# Side-chain replacements in a minibinder against a winged helix-turn-helix regulator

The binder covers two parts of a winged helix-turn-helix transcriptional regulator from Actinomycetes. One is an N-terminal strand with a hydrophobic helix beside it. The other lies later in the chain, where nonpolar loop residues are bordered by charged side chains.

Target sequence: MVVGDRALIVCVSADVAVRERLMRQLDPGGVVLLCADLDELREILFPAQGSVLPGGPPEGLLVDQVGFKATWRGRTLPLTRLELRMLGCLAERSQEVWTYQALFTAVWDGVYLGDSAILHSAMKRLRGKLRATADGLEVETVRGIGYRLAVRL

Starting binder, 84 residues: SNNEALFILSPKSVDKTIDDLEKGLKKAKKKVGDDPDYSEFLKKIEKYFKKVRKNKKEFLKPGKRIELLKLFVAMQFLFNRILN

This is the structural model for those sequences.
């Protein structure tokens, strides 16, 4: 019985000649995926979910991922880049509970090794900074499920 | 090039794919240093590569190798984001 001996081969190159050369050199019967770039590959492997967004960022919260800056009601939040990325994710769907795995995936580019301890440690740091610098902006834990961004008046 | 990659998931060749990812991991570790957001996580990725090398039969089963591919691609994106 022949099990597990066929290759799964993924070639990412904008150069058609490179992709064609690899096709000619590969064993018959393998599974081959050829992509022009990594973004195409990511879309194939992690297809975007179509959705009607239930909400966007809370009024008063601005998160600029490109400029690495977040403000709450006009005041700059002293966040690391990772904390800013976490806050930005939570804010995109502020009315939804983000499961631990979904938030981990969004923040660490899909690299989930089966353990979310680093997410919980980072969330503890983010909560501390929000408590100190962002009156009324909080992250709620939904026990056993995940996290949700909340605004208290 | 920053948009080129080759992922080969077979018992004969997966070590080459891991070698390529480990080059990116090494650069990412140097970039982050002791940053508490990343340093322990990158060490866990390093240990994960060792686990795959030692357990290729399990990770390369047809049902599991697509998940391994997804994880390797995700690692490439993570390393690229850290380095850029």
């Amino acid at each position: 019985m022949v099990v597990g001996d066929r290759a799964l081969i993924v070639c990412v190159s904008a150069d058609v000649a490179v992709r064609e050369r690899l096709m000619r050199q590969l064993d018959p019967g393998g599974v081959v995926l050829l992509c022009a770039d990594l973004d195409e590959l990511r879309e194939i492997l992690f297809p975007a979910q179509g959705s009607v967004l239930p909400g966007g960022p809370p009024e008063g919260l601005l998160v600029d991922q490109v400029g690495f800056k977040a403000t709450w009601r006009g005041r700059t939040l002293p966040l690391t880049r990772l904390e800013l990325r976490m806050l930005g994710c939570l804010a995109e769907r502020s009315q939804e509970v983000w499961t631990y795995q979904a938030l981990f995936t969004a923040v660490w580019d899909g690299v989930y090794l089966g353990d979310s301890a680093i997410l919980h440690s980072a969330m503890k740091r983010l909560r501390g900074k929000l408590r100190a610098t962002a009156d009324g902006l909080e992250v709620e834990t939904v026990r056993g499920i995940g996290y949700r961004l909340a605004v208290r008046l | 090039s920053n948009n080129e990659a080759l992922f080969i998931l077979s018992p004969k060749s997966v070590d080459k794919t891991i070698d390529d990812l480990e080059k990116g991991l090494k650069k990412a570790k140097k970039k982050v240093g002791d940053d508490p957001d990343y340093s322990e996580f990158l060490k866990k990725i390093e240990k994960y590569f060792k686990k795959v090398r030692k357990n290729k039969k399990e990770f390369l089963k047809p049902g599991k190798r697509i998940e391994l591919l997804k994880l390797f691609v995700a690692m490439q994106f993570l390393f690229n984001r850290i380095l850029n």

All structures and binding changes described here are computed, not measured. Each mutant is compared with the baseline, the best design up to that point. Replacements always refer to the binder, and target residues are identified as such.

## D37->E/F41->L/V73->W

As a result of D37->E/F41->L/V73->W, predicted affinity decreases sharply. E37 keeps the hydrogen bond to target T80 but loses the salt bridge to target R125. L41 gives up target V111, while W73 adds target L38. These modest shifts do not readily explain so large a drop, and the starting design remains the baseline.

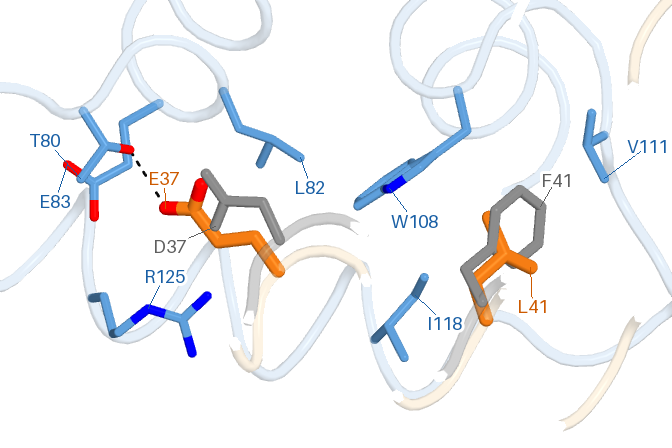
D37->E and F41->L near target T80, W108 and R125, with old side chains gray, new ones orange and target residues blue. Throughout, dashed lines are the polar contacts of just the one model drawn; only those that persist from model to model count as bonds in the text.

## D37->W/R81->N

Following D37->W/R81->N, predicted binding is greatly reduced, and the binder cannot be placed reliably. In the baseline, D37 pairs with target R125 and binder R81 with target D109. Neither neutral replacement can form a salt bridge, which may account for the loss.

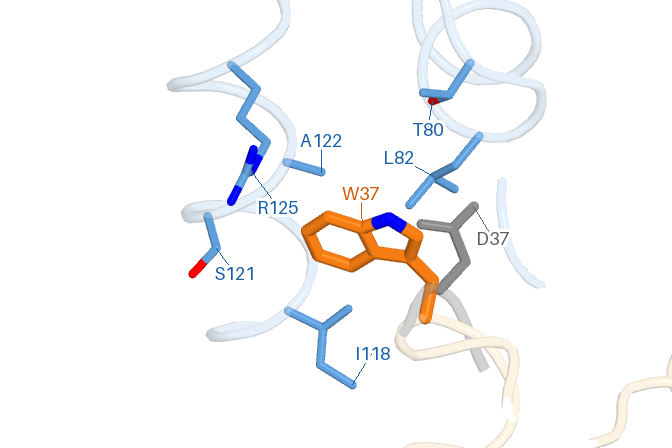
D37->W beside target T80, L82 and R125.

## N3->D/E4->K/M75->Q

The mutant N3->D/E4->K/M75->Q is predicted to be strongly destabilizing for binding and has no dependable docked position. N3 only grazes the target, whereas E4 hydrogen-bonds to target S13 and M75 rests on target V111. Either the charge changes or the polar amide against valine could be responsible.

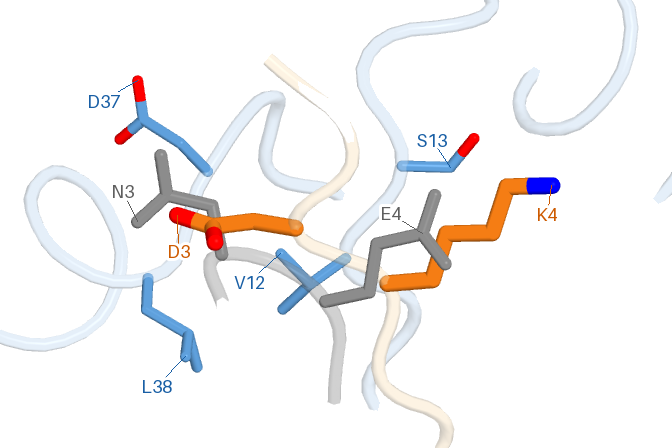
N3->D and E4->K near target V12, S13, D37 and L38.

## R65->Q/A74->G/F77->E

With R65->Q/A74->G/F77->E, modelled binding holds about level. Q65 preserves the hydrogen bond to the backbone of target R6, and G74 largely withdraws from target G110 and V111. E77 trades packing on target L38 for a salt bridge to target R42, so gains and losses may cancel. The baseline is unchanged.

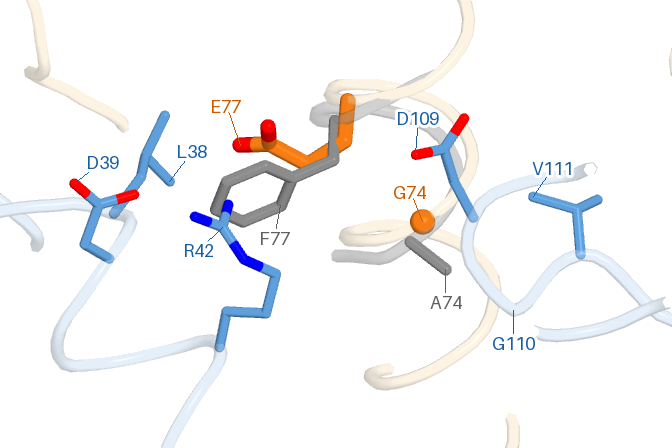
F77->E and A74->G near target R42, D109 and V111.

## Y38->F/L69->A

Comparing Y38->F/L69->A with the baseline, the predicted advantage goes to the baseline. F38 still lies against target L82, but A69 reaches only target L8, where leucine also covered V10 and L45. Reduced hydrophobic burial is the likelier cause, although the lost tyrosine hydroxyl may contribute.

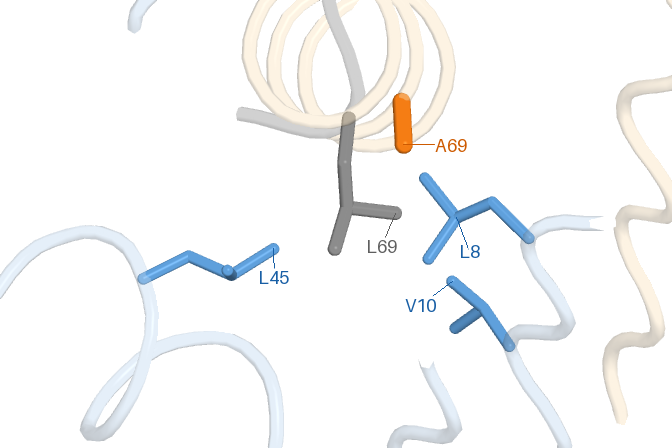
L69->A facing target L8, V10 and L45.

## A5->Q/F7->Y/L9->D

As a result of A5->Q/F7->Y/L9->D, expected affinity falls. The original residues form backbone hydrogen bonds with target V12, V10 and L8, respectively, and pack against the same side chains. In the mutant the binder shifts, and none of the three keeps a steady contact. This suggests that strand pairing here depends on nonpolar side chains as well as the backbone.

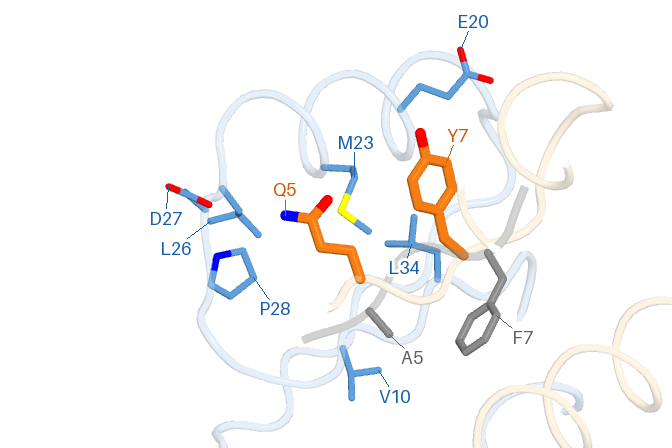
F7->Y and A5->Q, with target V10, M23, L26 and L34.

## D37->E/A74->G

Following D37->E/A74->G, predicted binding is enhanced. E37, longer by one methylene, retains both the hydrogen bond to target T80 and the salt bridge to target R125, and now also packs against T80. G74 makes little contact, while binder F77 gains target D109, perhaps because the missing methyl lets the helix settle differently. The credit cannot be divided, and both replacements enter the baseline.

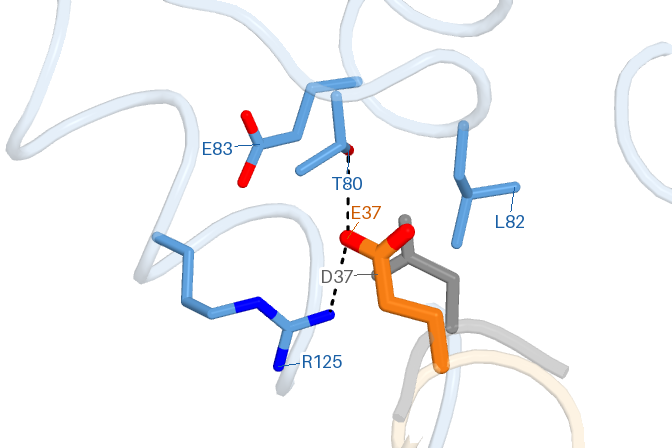
D37->E among target T80, L82, E83 and R125.

## F41->Y/K70->Y/F77->D

The combination F41->Y/K70->Y/F77->D is computed to destabilize binding severely, leaving the arrangement of the complex uncertain. Baseline F41 sits among target F104, W108, V111 and I118, where a hydroxyl may be costly to bury. Y70 adds a ring where lysine lay on target L45 and F46, and D77 puts an acid where phenylalanine touched target D109. Any of these could contribute.

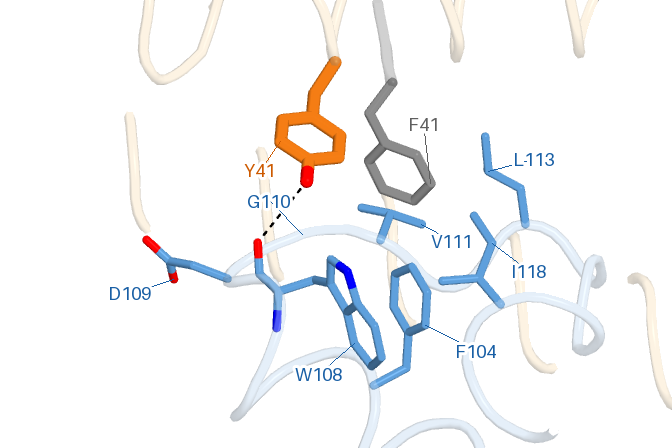
F41->Y among target F104, W108, V111 and I118.

## N3->Y/F77->K/R81->S

For N3->Y/F77->K/R81->S, modelled binding worsens. Y3 gains packing on target C11 and V18, and K77 forms a salt bridge to target D39. However, S81 loses arginine's salt bridge to target D109 and its hydrogen bond to the backbone of target V107. Binder E4 also releases target S13. The losses apparently outweigh the gains.

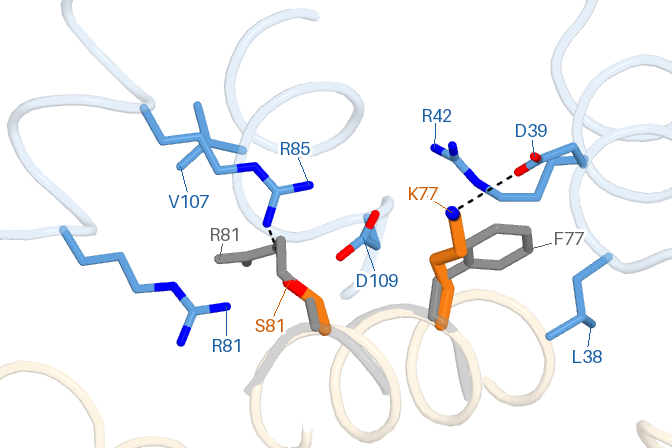
F77->K and R81->S near target D39, R42, V107 and D109.

## K44->R/P62->S/M75->S

Between K44->R/P62->S/M75->S and the baseline, the prediction favors the baseline. R44 conserves the salt bridge to target D115, but S62 loses proline's contact with target G4 and S75 scarcely reaches target V111. Binder L71 also leaves target V111 and L113. Poorer coverage of this nonpolar loop is a plausible cause.

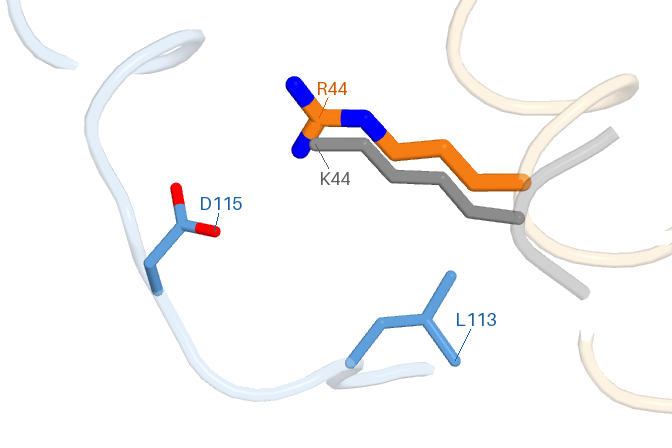
K44->R beside target L113 and D115.

## E37->Y

As a result of E37->Y alone, predicted affinity drops steeply. Tyrosine packs on target L82, S121, A122 and R125 and hydrogen-bonds to R125, but the salt bridge and the bond to target T80 disappear. The site seems to suit a flexible carboxylate better than a large neutral ring, even one with new packing partners.

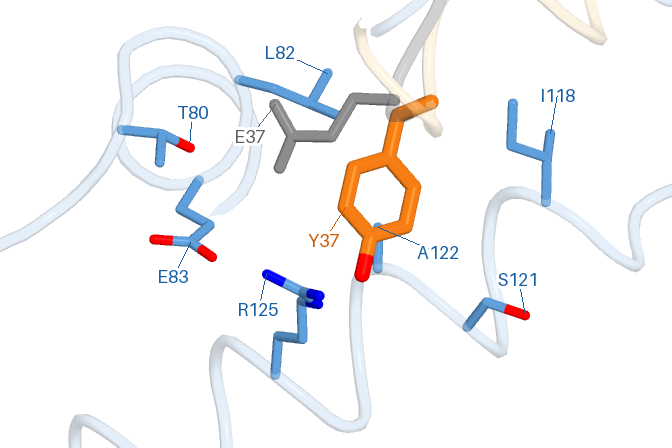
E37->Y near target T80, L82, S121, A122 and R125.

## F41->L

Following F41->L, computed binding is strengthened. Leucine keeps target F104, W108 and I118 while giving up V111. Binder E37 exchanges its salt bridge to target R125 for a backbone hydrogen bond with target W108, and binder K44 now packs on target D115. A smaller hydrophobic side chain may let this segment seat more closely, and the R125 salt bridge appears dispensable here. L41 joins the baseline.

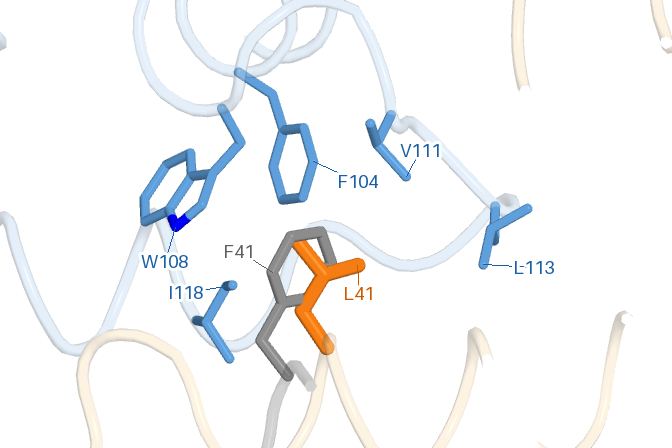
F41->L among target F104, W108, V111 and I118.

## E4->K/R81->H

The pair E4->K/R81->H is predicted to destabilize binding. K4 loses the hydrogen bond to target S13. H81 hydrogen-bonds to target R85 but no longer engages target V107 or D109. As with serine and asparagine, the shorter, largely neutral side chain probably cannot substitute for arginine, though position 81 is never changed alone.

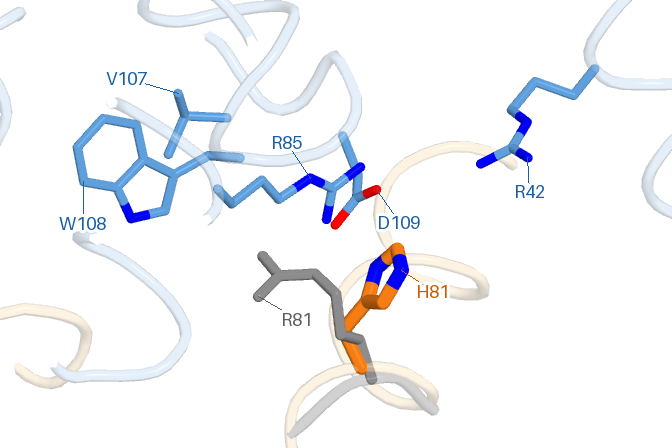
R81->H near target R85, V107 and D109.

## S10->L/D35->N/V73->W

With S10->L/D35->N/V73->W, modelled binding improves. L10 leaves target A7 and only brushes target R6, and position 35 has no steady contact before or after. W73 lies on target L45 but loses valine's contact with target L41. Nearby, binder F77 moves from target L38 to F46, and binder I8 regains target I9. These contacts single out no cause, and all three replacements are carried forward.

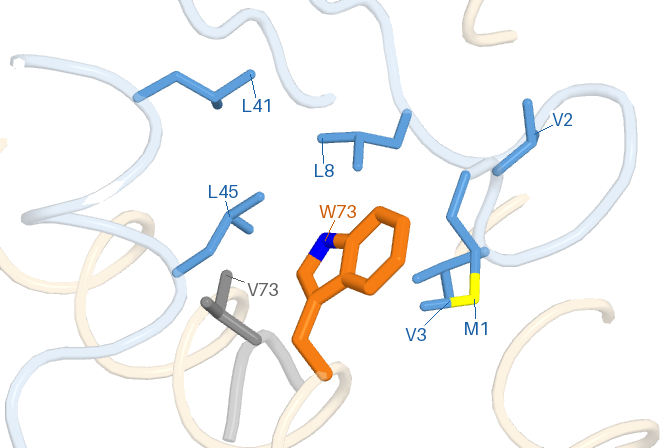
V73->W near target L8, L41 and L45.

## S13->Y

Set against the baseline, S13->Y is roughly a tie in predicted binding. Neither serine nor tyrosine contacts the target steadily, consistent with a position outside the interface. The baseline keeps serine.

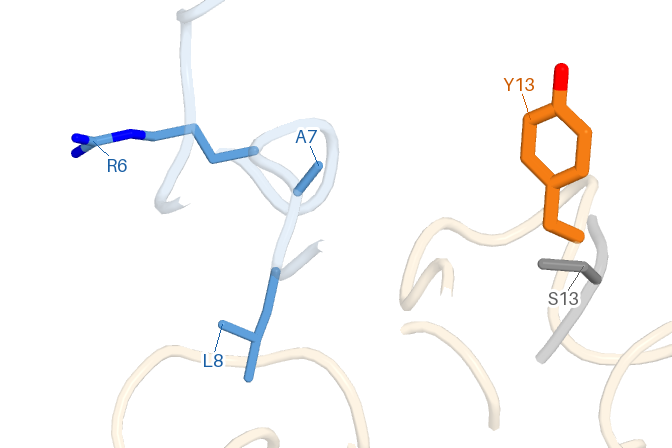
S13->Y, with target R6, A7 and L8.

## L10->Y

As a result of L10->Y, expected affinity is about the same. Tyrosine packs on target A7, where leucine merely skimmed target R6. This peripheral contact seems to add little, and leucine stays.

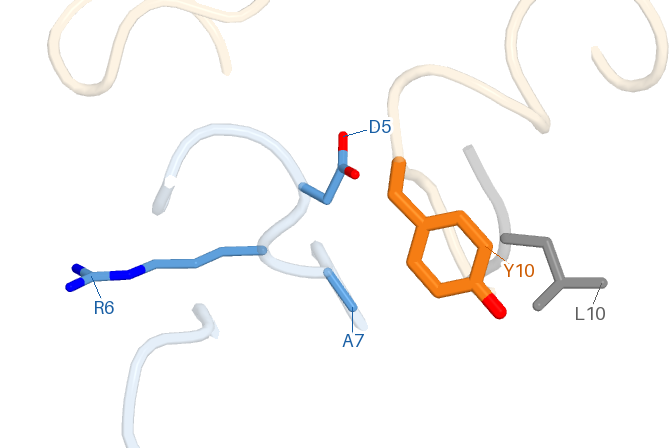
L10->Y near target D5, R6 and A7, with the old binder laid onto the new pose.

## E4->L/E37->Y/Y48->L

Following E4->L/E37->Y/Y48->L, predicted binding is much reduced, and no reliable complex emerges. L4 lacks a side-chain partner for the hydroxyl of target S13, and L48 removes the ring resting on target L113. E37->Y was strongly unfavorable on its own and may suffice to explain the result.

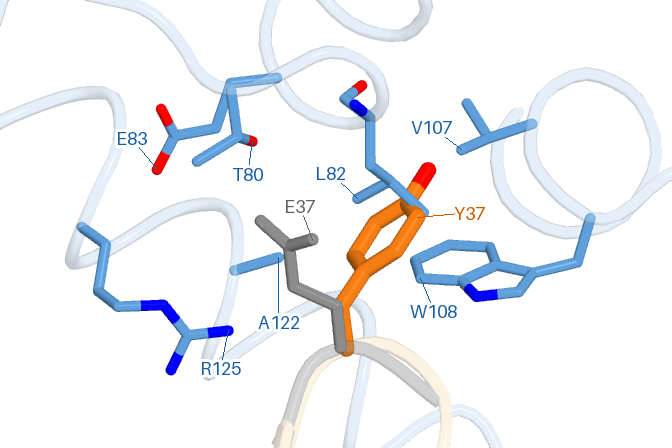
E37->Y near target T80, L82 and R125, with the mutant laid onto the earlier design's pose.

## S1->R/S13->V/Y38->K

The mutant S1->R/S13->V/Y38->K is predicted to be highly destabilizing for binding, and its placement is unresolved. Binder S1 and S13 make no steady contacts, whereas Y38 packs on target L82 and W108. A charge at that nonpolar site is the leading suspect, although valine could also disturb the binder's first helix.

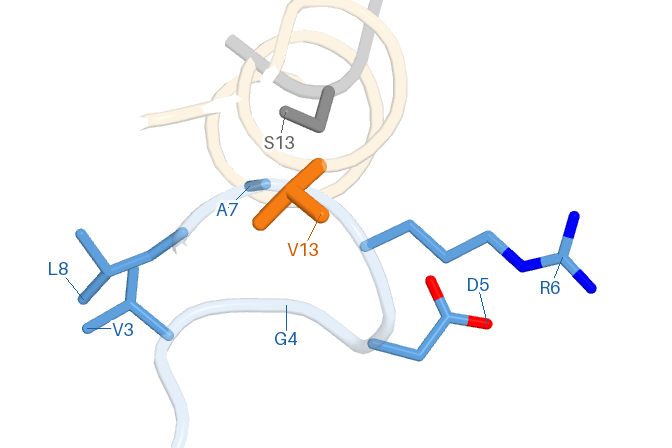
S13->V near target R6, A7 and L8, with the mutant laid onto the earlier design's pose.

## Final design and interface preferences

The best design carries S10->L/D35->N/D37->E/F41->L/V73->W/A74->G. Its interface is modelled with confidence, and its predicted binding is far better than that of the starting design.

Final sequence: SNNEALFILLPKSVDKTIDDLEKGLKKAKKKVGDNPEYSELLKKIEKYFKKVRKNKKEFLKPGKRIELLKLFWGMQFLFNRILN

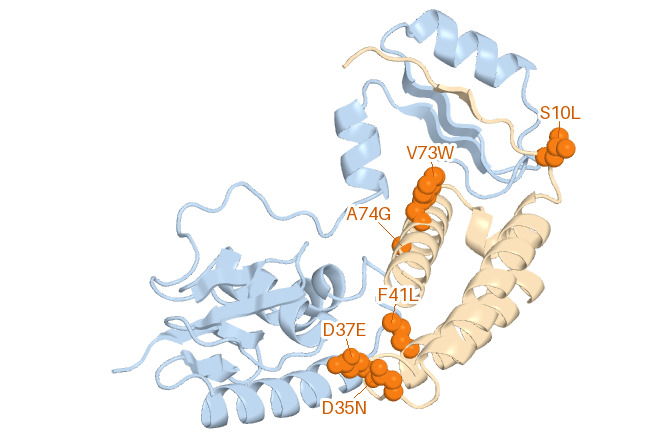
The whole final complex, with the target pale blue, the binder pale orange and side chains that differ from the start as orange spheres.

This design contains all three replacements of the first mutant, which fared far worse than the start. Their effect therefore appears to depend on the accompanying residues at positions 10, 35 and 74.

Along the target's N-terminal strand, the predictions favor backbone pairing supported by nonpolar binder residues A5, F7 and L9, with E4 bonding to target S13. Binder L69 and W73 cover the adjoining hydrophobic surface at target L8, L33 and L45. In the second region, they favor an aromatic residue at 38 against target L82 and W108, and leucine over phenylalanine at 41 against target F104, W108 and I118. Binder I45, Y48, L71, M75 and L78 supply nonpolar cover for target V111 and L113.

The preferred polar anchors are an acid at 37 for target T80, a basic residue at 44 for target D115 and arginine at 81 for target V107 and D109. Positions 10 and 13 tolerate tyrosine without predicted benefit. The predictions disfavor a bulky aromatic at 37. With less certainty, because these replacements come only in groups, they also disfavor shortening R81 or L69, replacing E4, and putting polar or charged side chains into the nonpolar contacts of the strand or at 38, 41 and 75.